A binder at this site has to cover exposed hydrophobic side chains while accommodating the charged and polar groups around them. The target is a DUF4406 domain-containing protein from Pseudomonadota, possibly a single domain of it. All structures and binding outcomes here are computed predictions, and none comes from an assay.

Target sequence: MSRHTHPPSILRIFVGCSPTYRNRRAIMEALGSIFIDTIEQQREYFYYACPAISEIFDDGMFNRDAFHELMPTSADDTTKAKDLKFAYIVIGGDDAFAAKIVSNVGSPDAILVRLS

The starting design, a 94-residue minibinder: SPPPPLIARLAALFALLRRKPPPVVKVKDYSIEYLAKILKLTRKRFKRVKRRYKRAKRRGAGRAALRRLKRKYRFFRQNLRFVYYLIIDRARRR

Structure prediction before any mutation:
Amino acid sequence: MSRHTHPPSILRIFVGCSPTYRNRRAIMEALGSIFIDTIEQQREYFYYACPAISEIFDDGMFNRDAFHELMPTSADDTTKAKDLKFAYIVIGGDDAFAAKIVSNVGSPDAILVRLS
Amino acid sequence: SPPPPLIARLAALFALLRRKPPPVVKVKDYSIEYLAKILKLTRKRFKRVKRRYKRAKRRGAGRAALRRLKRKYRFFRQNLRFVYYLIIDRARRR
Repeated sequence: MSRHTHPPSILRIFVGCSPTYRNRRAIMEALGSIFIDTIEQQREYFYYACPAISEIFDDGMFNRDAFHELMPTSADDTTKAKDLKFAYIVIGGDDAFAAKIVSNVGSPDAILVRLS
Repeated sequence: SPPPPLIARLAALFALLRRKPPPVVKVKDYSIEYLAKILKLTRKRFKRVKRRYKRAKRRGAGRAALRRLKRKYRFFRQNLRFVYYLIIDRARRR
């Protein structure tokens, strides 16, 4: 039996919330459901979020260090985000915000998760 | 005359959002039995990451590697708590 040297599959998830989005339960349920649906794939999870996420979870429910921060309006971060090819893009906000996030960080194969 | 660039870009983005309306990600109606399976898997992954983090720390791994492992350890700990929450919530709905 030989060990494989292929890199593990990476599941990258971006979470973007507008400044006025405050539905913490919806964010938790979306991230939890992605985790539950994908845990058996034995993939490595890489989490990215806009800075508003830490403001929404100021009670310590999420550890801020669990997420890499991306500014979706930064030119350098937008280029980096497209190269990362997120598998899931979780969006809390109105249609204009969602369109901006899809434009800045989306890829053809990304699964869009619109929070209510 | 050609369509305005802003309106065309908005229409394409709305079409993209509508053509792939994500399933609104809801807590699916998971059975308690399935959640118990997920809890076992989550504990297994959490323990594996915890061991990797402690081993890397003993070996004097670089700061970036330790931060990455600590980040994974904390995330699996948070998801373990979430799975516990779902089991309790599901049990209360009887």

The binder's helices 2 and 3 lie against a target helix bearing F35, I36 and I39, while helix 1 and the following loop reach toward target A99 and L112. Each step modifies the template, meaning the best design so far.

The first step is R71→K/Q78→K in binder helix 3. R71 lies along target D65, A66 and H68, hydrogen-bonding to the D65 backbone and to H68, and Q78 rests on target F62. For this variant, the interface is predicted to bind worse, and the template stays. No reliable pose emerges. Lysine has fewer hydrogen-bond donors than arginine, and a new charge beside F62 may be costly, but the effects cannot be separated.

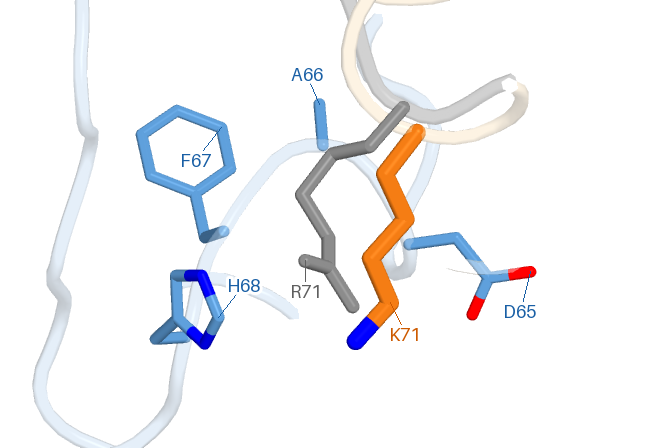
R71→K laid onto the template's pose near target D65, A66, F67 and H68, with the old side chain gray, the new one orange and target residues blue. Here and below, any dashes link polar atoms that lie close in one sampled model; the discussion ignores those that don't recur across predictions.

K37→H/I38→Y alters helix 2, where K37 forms a salt bridge with target E40 and I38 touches target I36. The variant is a weaker predicted binder than the template and is dropped. Its placement is uncertain. Histidine is mostly neutral and tyrosine is bulkier than isoleucine, so lost charge pairing, crowding or both could be responsible.

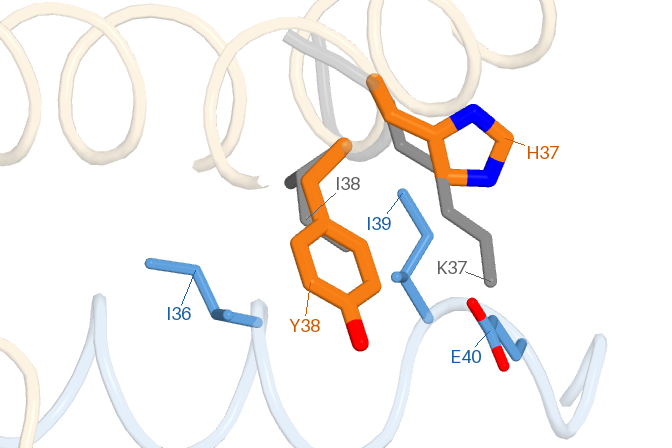
K37→H/I38→Y laid onto the template's pose beside target I36, I39 and E40.

F14→I replaces a helix 1 residue with no steady hold on the target. Taken alone, it is expected to bind about as tightly as the template, which is retained. I14 makes no steady contact either, but the pose shifts. Binder P23 reaches target I111, and binder N79 and R81 hydrogen-bond to target Y47 and the G60 backbone. Among the losses is the salt bridge from binder K37 to target E40. The changes appear to cancel.

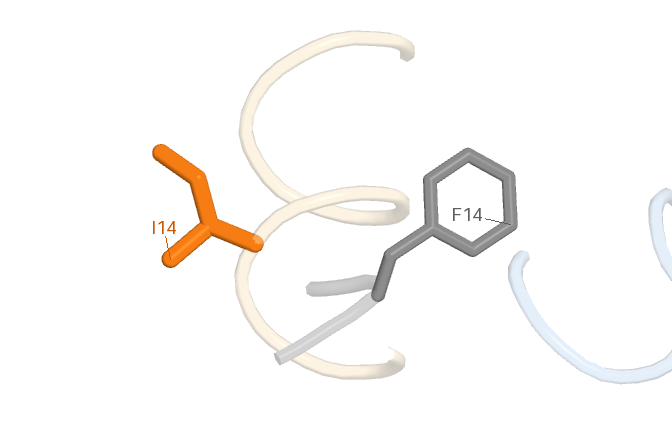
F14→I with the old binder laid onto the new pose, and no target residue near enough to draw.

Y34→M/R45→S returns to helix 2. Y34 leans on target I36, and R45 hydrogen-bonds to the backbone of target I39 and R43. The pair greatly weakens predicted binding and is discarded. The complex cannot be placed with confidence. Serine probably falls short of those backbone groups, and methionine lacks tyrosine's flat ring, though neither is isolated here.

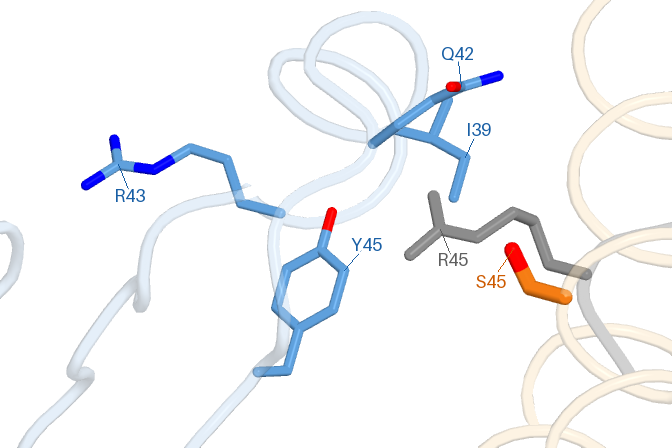
R45→S, with target I39, Q42, R43 and Y45.

The next step, R45→V, changes only the arginine that reaches the target's I39 and R43 backbone. The prediction is a loss of affinity, so R45 stays. There is no dependable pose to inspect. Valine's side chain cannot donate hydrogen bonds and, like serine's, is short, suggesting that this template needs a long donor here.

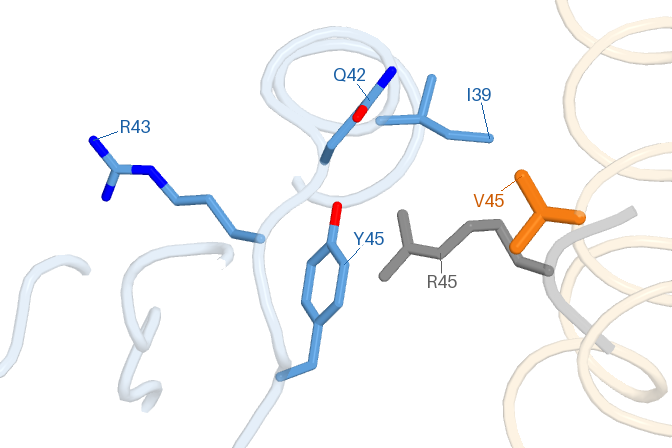
R45→V, with target I39, Q42, R43 and Y45.

Y85→W replaces the helix 3 tyrosine that hydrogen-bonds to target R25. The modelled interface binds worse, and the substitution is not kept. No convincing pose is found. The larger indole may fit poorly in the space that a single ring occupies.

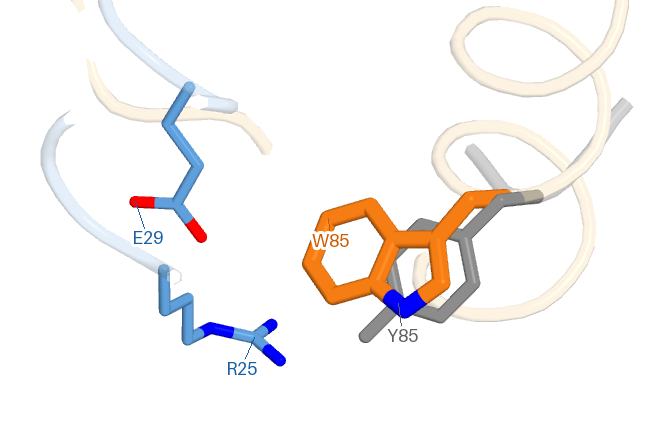
Y85→W laid onto the template's pose near target R25 and E29.

Y34→I changes the helix 2 ring that sits against target I36, this time on its own. The variant is a weaker binder in the prediction and is set aside. Its orientation is unresolved. As with methionine, hydrophobic character alone seems insufficient, and tyrosine's shape or reach may matter.

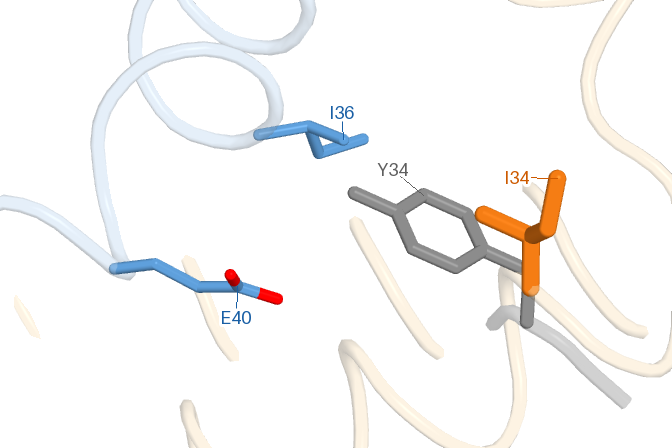
Y34→I, with target I36 and E40.

T42→F substitutes a small helix 2 residue in contact with target F35. By itself, it is expected to bind less tightly, and the template is unchanged. It yields no trustworthy pose. Two phenyl rings can pack well together, but a gap that suits threonine plausibly has no room for another ring.

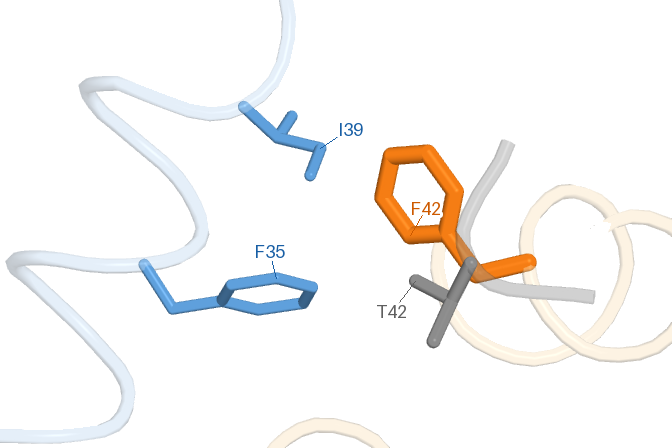
T42→F, with target F35 and I39.

Y85→F removes the hydroxyl from the tyrosine hydrogen-bonded to target R25. This leaves predicted binding essentially unchanged, so Y85 remains. In a shifted pose, F85 lies against R25, and binder D89 forms a salt bridge with that arginine, while binder R71 loses its bond to the target D65 backbone. The hydroxyl looks dispensable, perhaps because D89 supplies another polar partner.

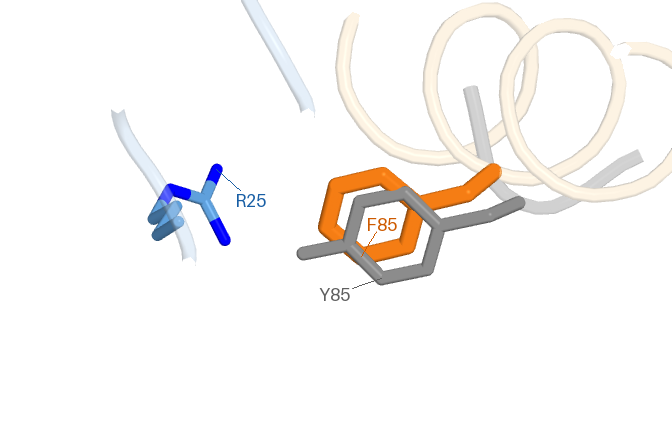
Y85→F, with target R25.

Y30→I/L41→F spans the binder loop and helix 2. Y30 touches target I36 and hydrogen-bonds to target D37, while L41 covers target I39 and E40. A large affinity loss is predicted, and neither substitution is carried forward. No clear pose results. Removing the loop's hydroxyl and enlarging the leucine could each disturb the fit, and their shares are unknown.

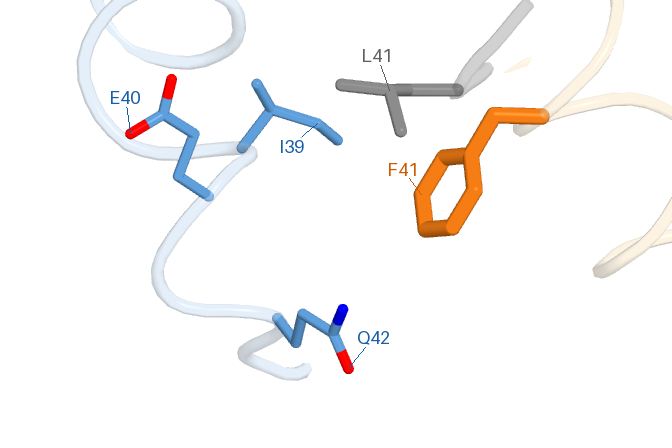
L41→F, with target I39, E40 and Q42.

N79→R changes a helix 3 residue that sits against target F35. For this variant, the computed interface binds far worse, and N79 is kept. The binder has no well-defined placement. A long, charged side chain is probably hard to accommodate in a close, largely hydrophobic space that holds a compact neutral amide.

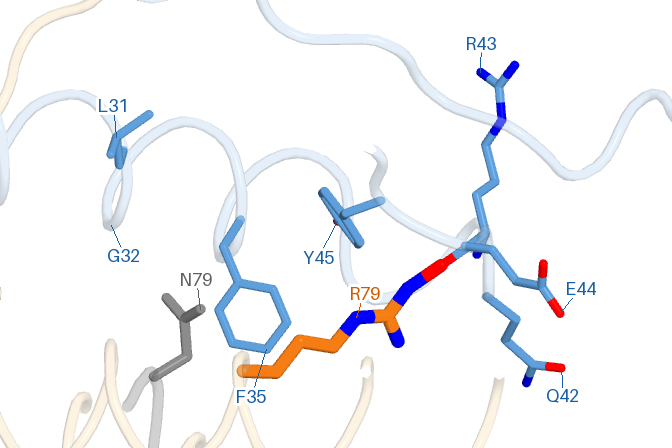
N79→R, with target L31, G32, F35 and Q42 through Y45.

V27→P alters the loop between helices 1 and 2, where V27 touches target E29. The variant is a stronger predicted binder and becomes the template. P27 still touches E29, and the pose shifts, costing binder R45 its bond to the target R43 backbone and binder R71 its packing on target H68. The contacts do not explain the gain. Proline restricts the backbone, so it may hold the loop in a suitable shape.

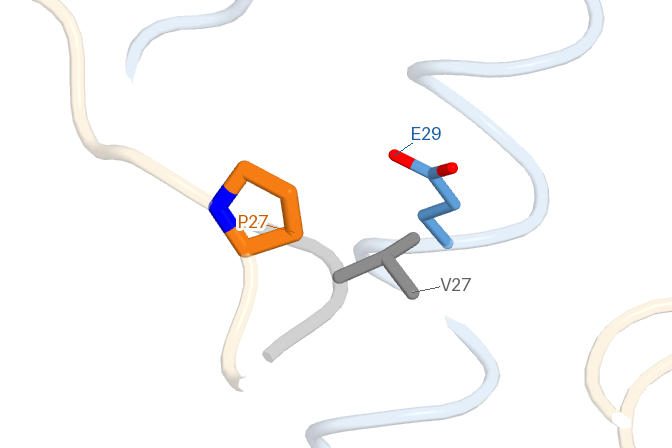
V27→P beside target E29, with the old binder laid onto the new pose.

P22→G/N79→D is made on this new template. Loop residue P22 lies on target L112 and R114, with a backbone hydrogen bond to R114, and N79 still meets target F35. Together, the substitutions are expected to bind far less tightly, and both are dropped. The pose is indeterminate. Glycine may loosen the loop, and aspartate, like arginine, would put a charge against F35, but either could account for the loss.

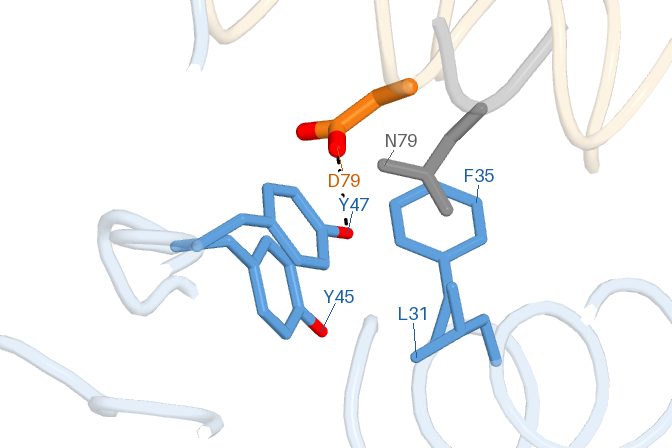
N79→D, with target L31, F35, Y45 and Y47.

P22→A/F75→K changes the same proline on target L112 and R114, along with a helix 3 phenylalanine that contacts target F35, Y45 and Y47. The pair strengthens predicted binding and is adopted. A22 only grazes target I111, while K75 lies along target Y45 and hydrogen-bonds to its backbone.

The pose moves, and binder Y34 gains a hydrogen bond to target E40, while binder N79 packs against target Y45 and hydrogen-bonds to it. Binder K28 and Y30 let go of target D37, and binder I38 leaves target I36. Lysine may suit this strand because its carbon chain can cover a ring while its amine reaches a carbonyl. Neither substitution is tested alone, so the credit belongs to the pair.

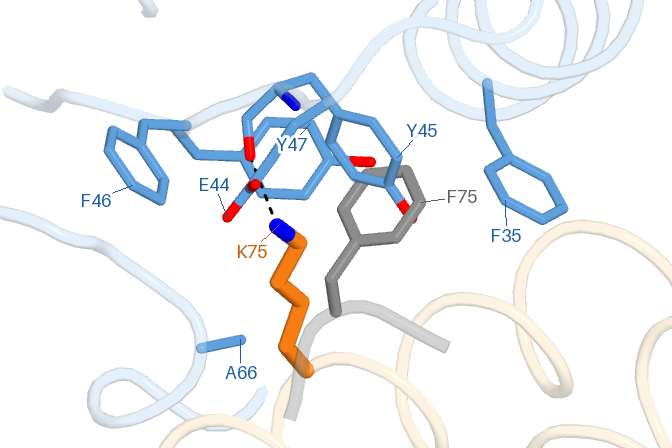
F75→K, with target F35, E44, Y45, F46, Y47 and A66.

Y85→F now comes up on the changed template, where Y85 rests on target R25 and M28 without its earlier hydrogen bond. The prediction is a gain in affinity, and F85 joins the template. The ring keeps those contacts and extends to target E29, and binder Q78 picks up target F67. With no bond left for the hydroxyl to make, removing it probably lets the ring settle more closely. A substitution that is neutral in one pose can thus help in another.

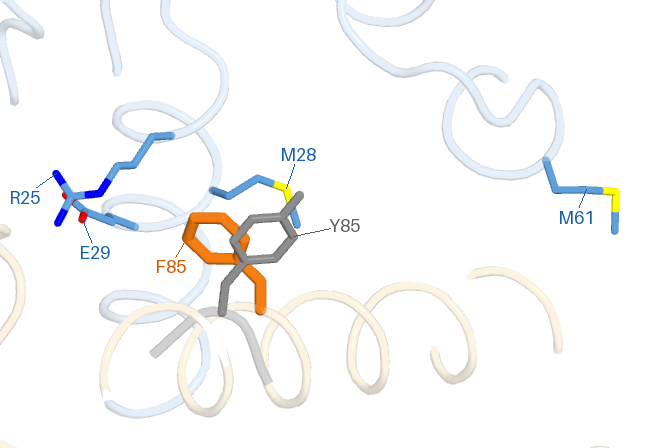
Y85→F, with target R25, M28, E29 and M61.

L16→V/R74→Y pairs a helix 1 leucine lacking steady target contact with a helix 3 arginine salt-bridged to target D65. The modelled interface binds about the same, so the template stands. V16 touches target A99, and Y74 spreads over target N63, D65 and A66. The salt bridge is gone, as is binder R71's bond to the D65 backbone. Added packing may offset the lost polar contacts.

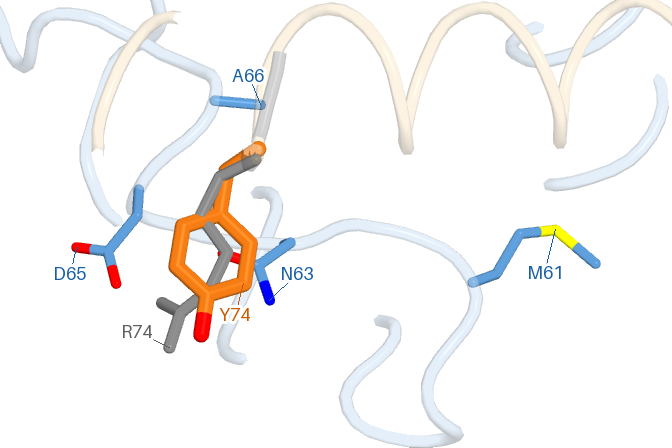
R74→Y, with target M61, N63, D65 and A66.

Y30→L/R93→K changes the loop tyrosine on target I36 and a helix 3 arginine that pairs with target E29 while sitting near the like charge of target R25. This variant is a weaker predicted binder and is not adopted. L30 scarcely reaches I36, and K93 loses the salt bridge but stays near R25. Binder Y34 also leaves I36, and binder R71 loses its D65 backbone bond. New contacts from binder L16 to target V102 and binder V25 to target D37 apparently do not compensate. Either substitution, or both, may be the cause.

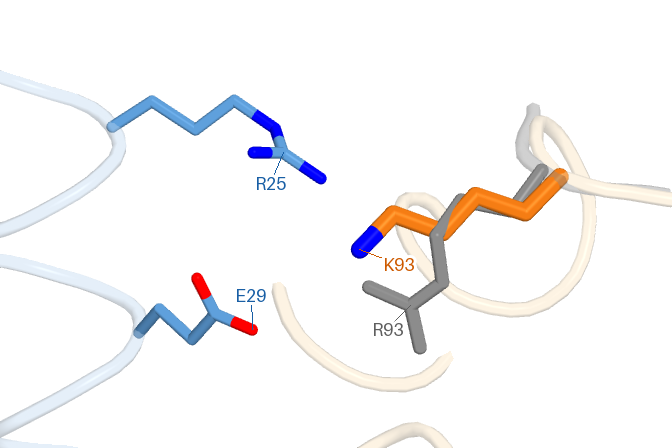
R93→K, with target R25 and E29.

The best design overall carries P22→A/V27→P/F75→K/Y85→F. It is predicted to bind far better than the start, with a confidently modelled interface.

Final sequence: SPPPPLIARLAALFALLRRKPAPVVKPKDYSIEYLAKILKLTRKRFKRVKRRYKRAKRRGAGRAALRRLKRKYRKFRQNLRFVYFLIIDRARRR

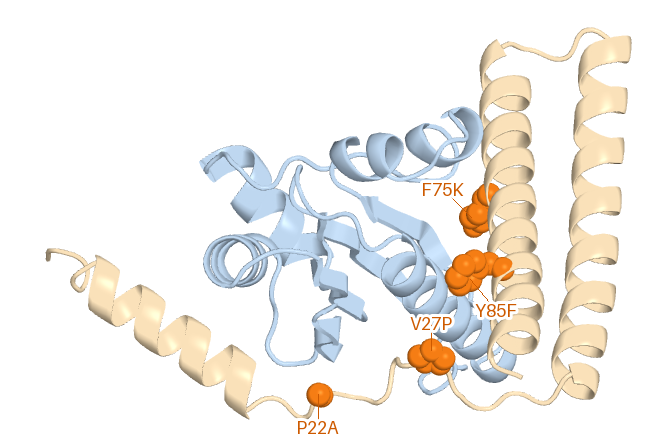
The whole final complex, with the target pale blue, the binder pale orange and side chains that differ from the start as orange spheres.

The predictions favor a binder that closely covers the target's hydrophobic helix face. Binder F82 spans target M28, L31, G32, F35 and Y47, with V83 and L86 beside it, although these positions are never varied. Around target F35, compact residues do best: threonine at binder 42 and neutral asparagine at 79, which also hydrogen-bonds to target Y45 and Y47. Tyrosines at binder 30 and 34 cover target I36, and Y34 also bonds to target E40. The evidence for Y30 comes only from paired substitutions.

Toward the edges, the models prefer proline at binder 27, phenylalanine at 85 once the hydroxyl has no partner, and lysine at 75 against target Y45, in combination with A22. Binder R71 and R74 engage target D65, though the R74 salt bridge appears replaceable. Binder D89 and R93 complement target R25 and E29.

The changes to avoid are added bulk at binder 42, charge at 79, tryptophan at 85 and aliphatic replacements for the tyrosines over target I36. Short side chains at binder 45 also fare poorly in the starting design, although R45 is not among the final contacts, so that preference may depend on the pose.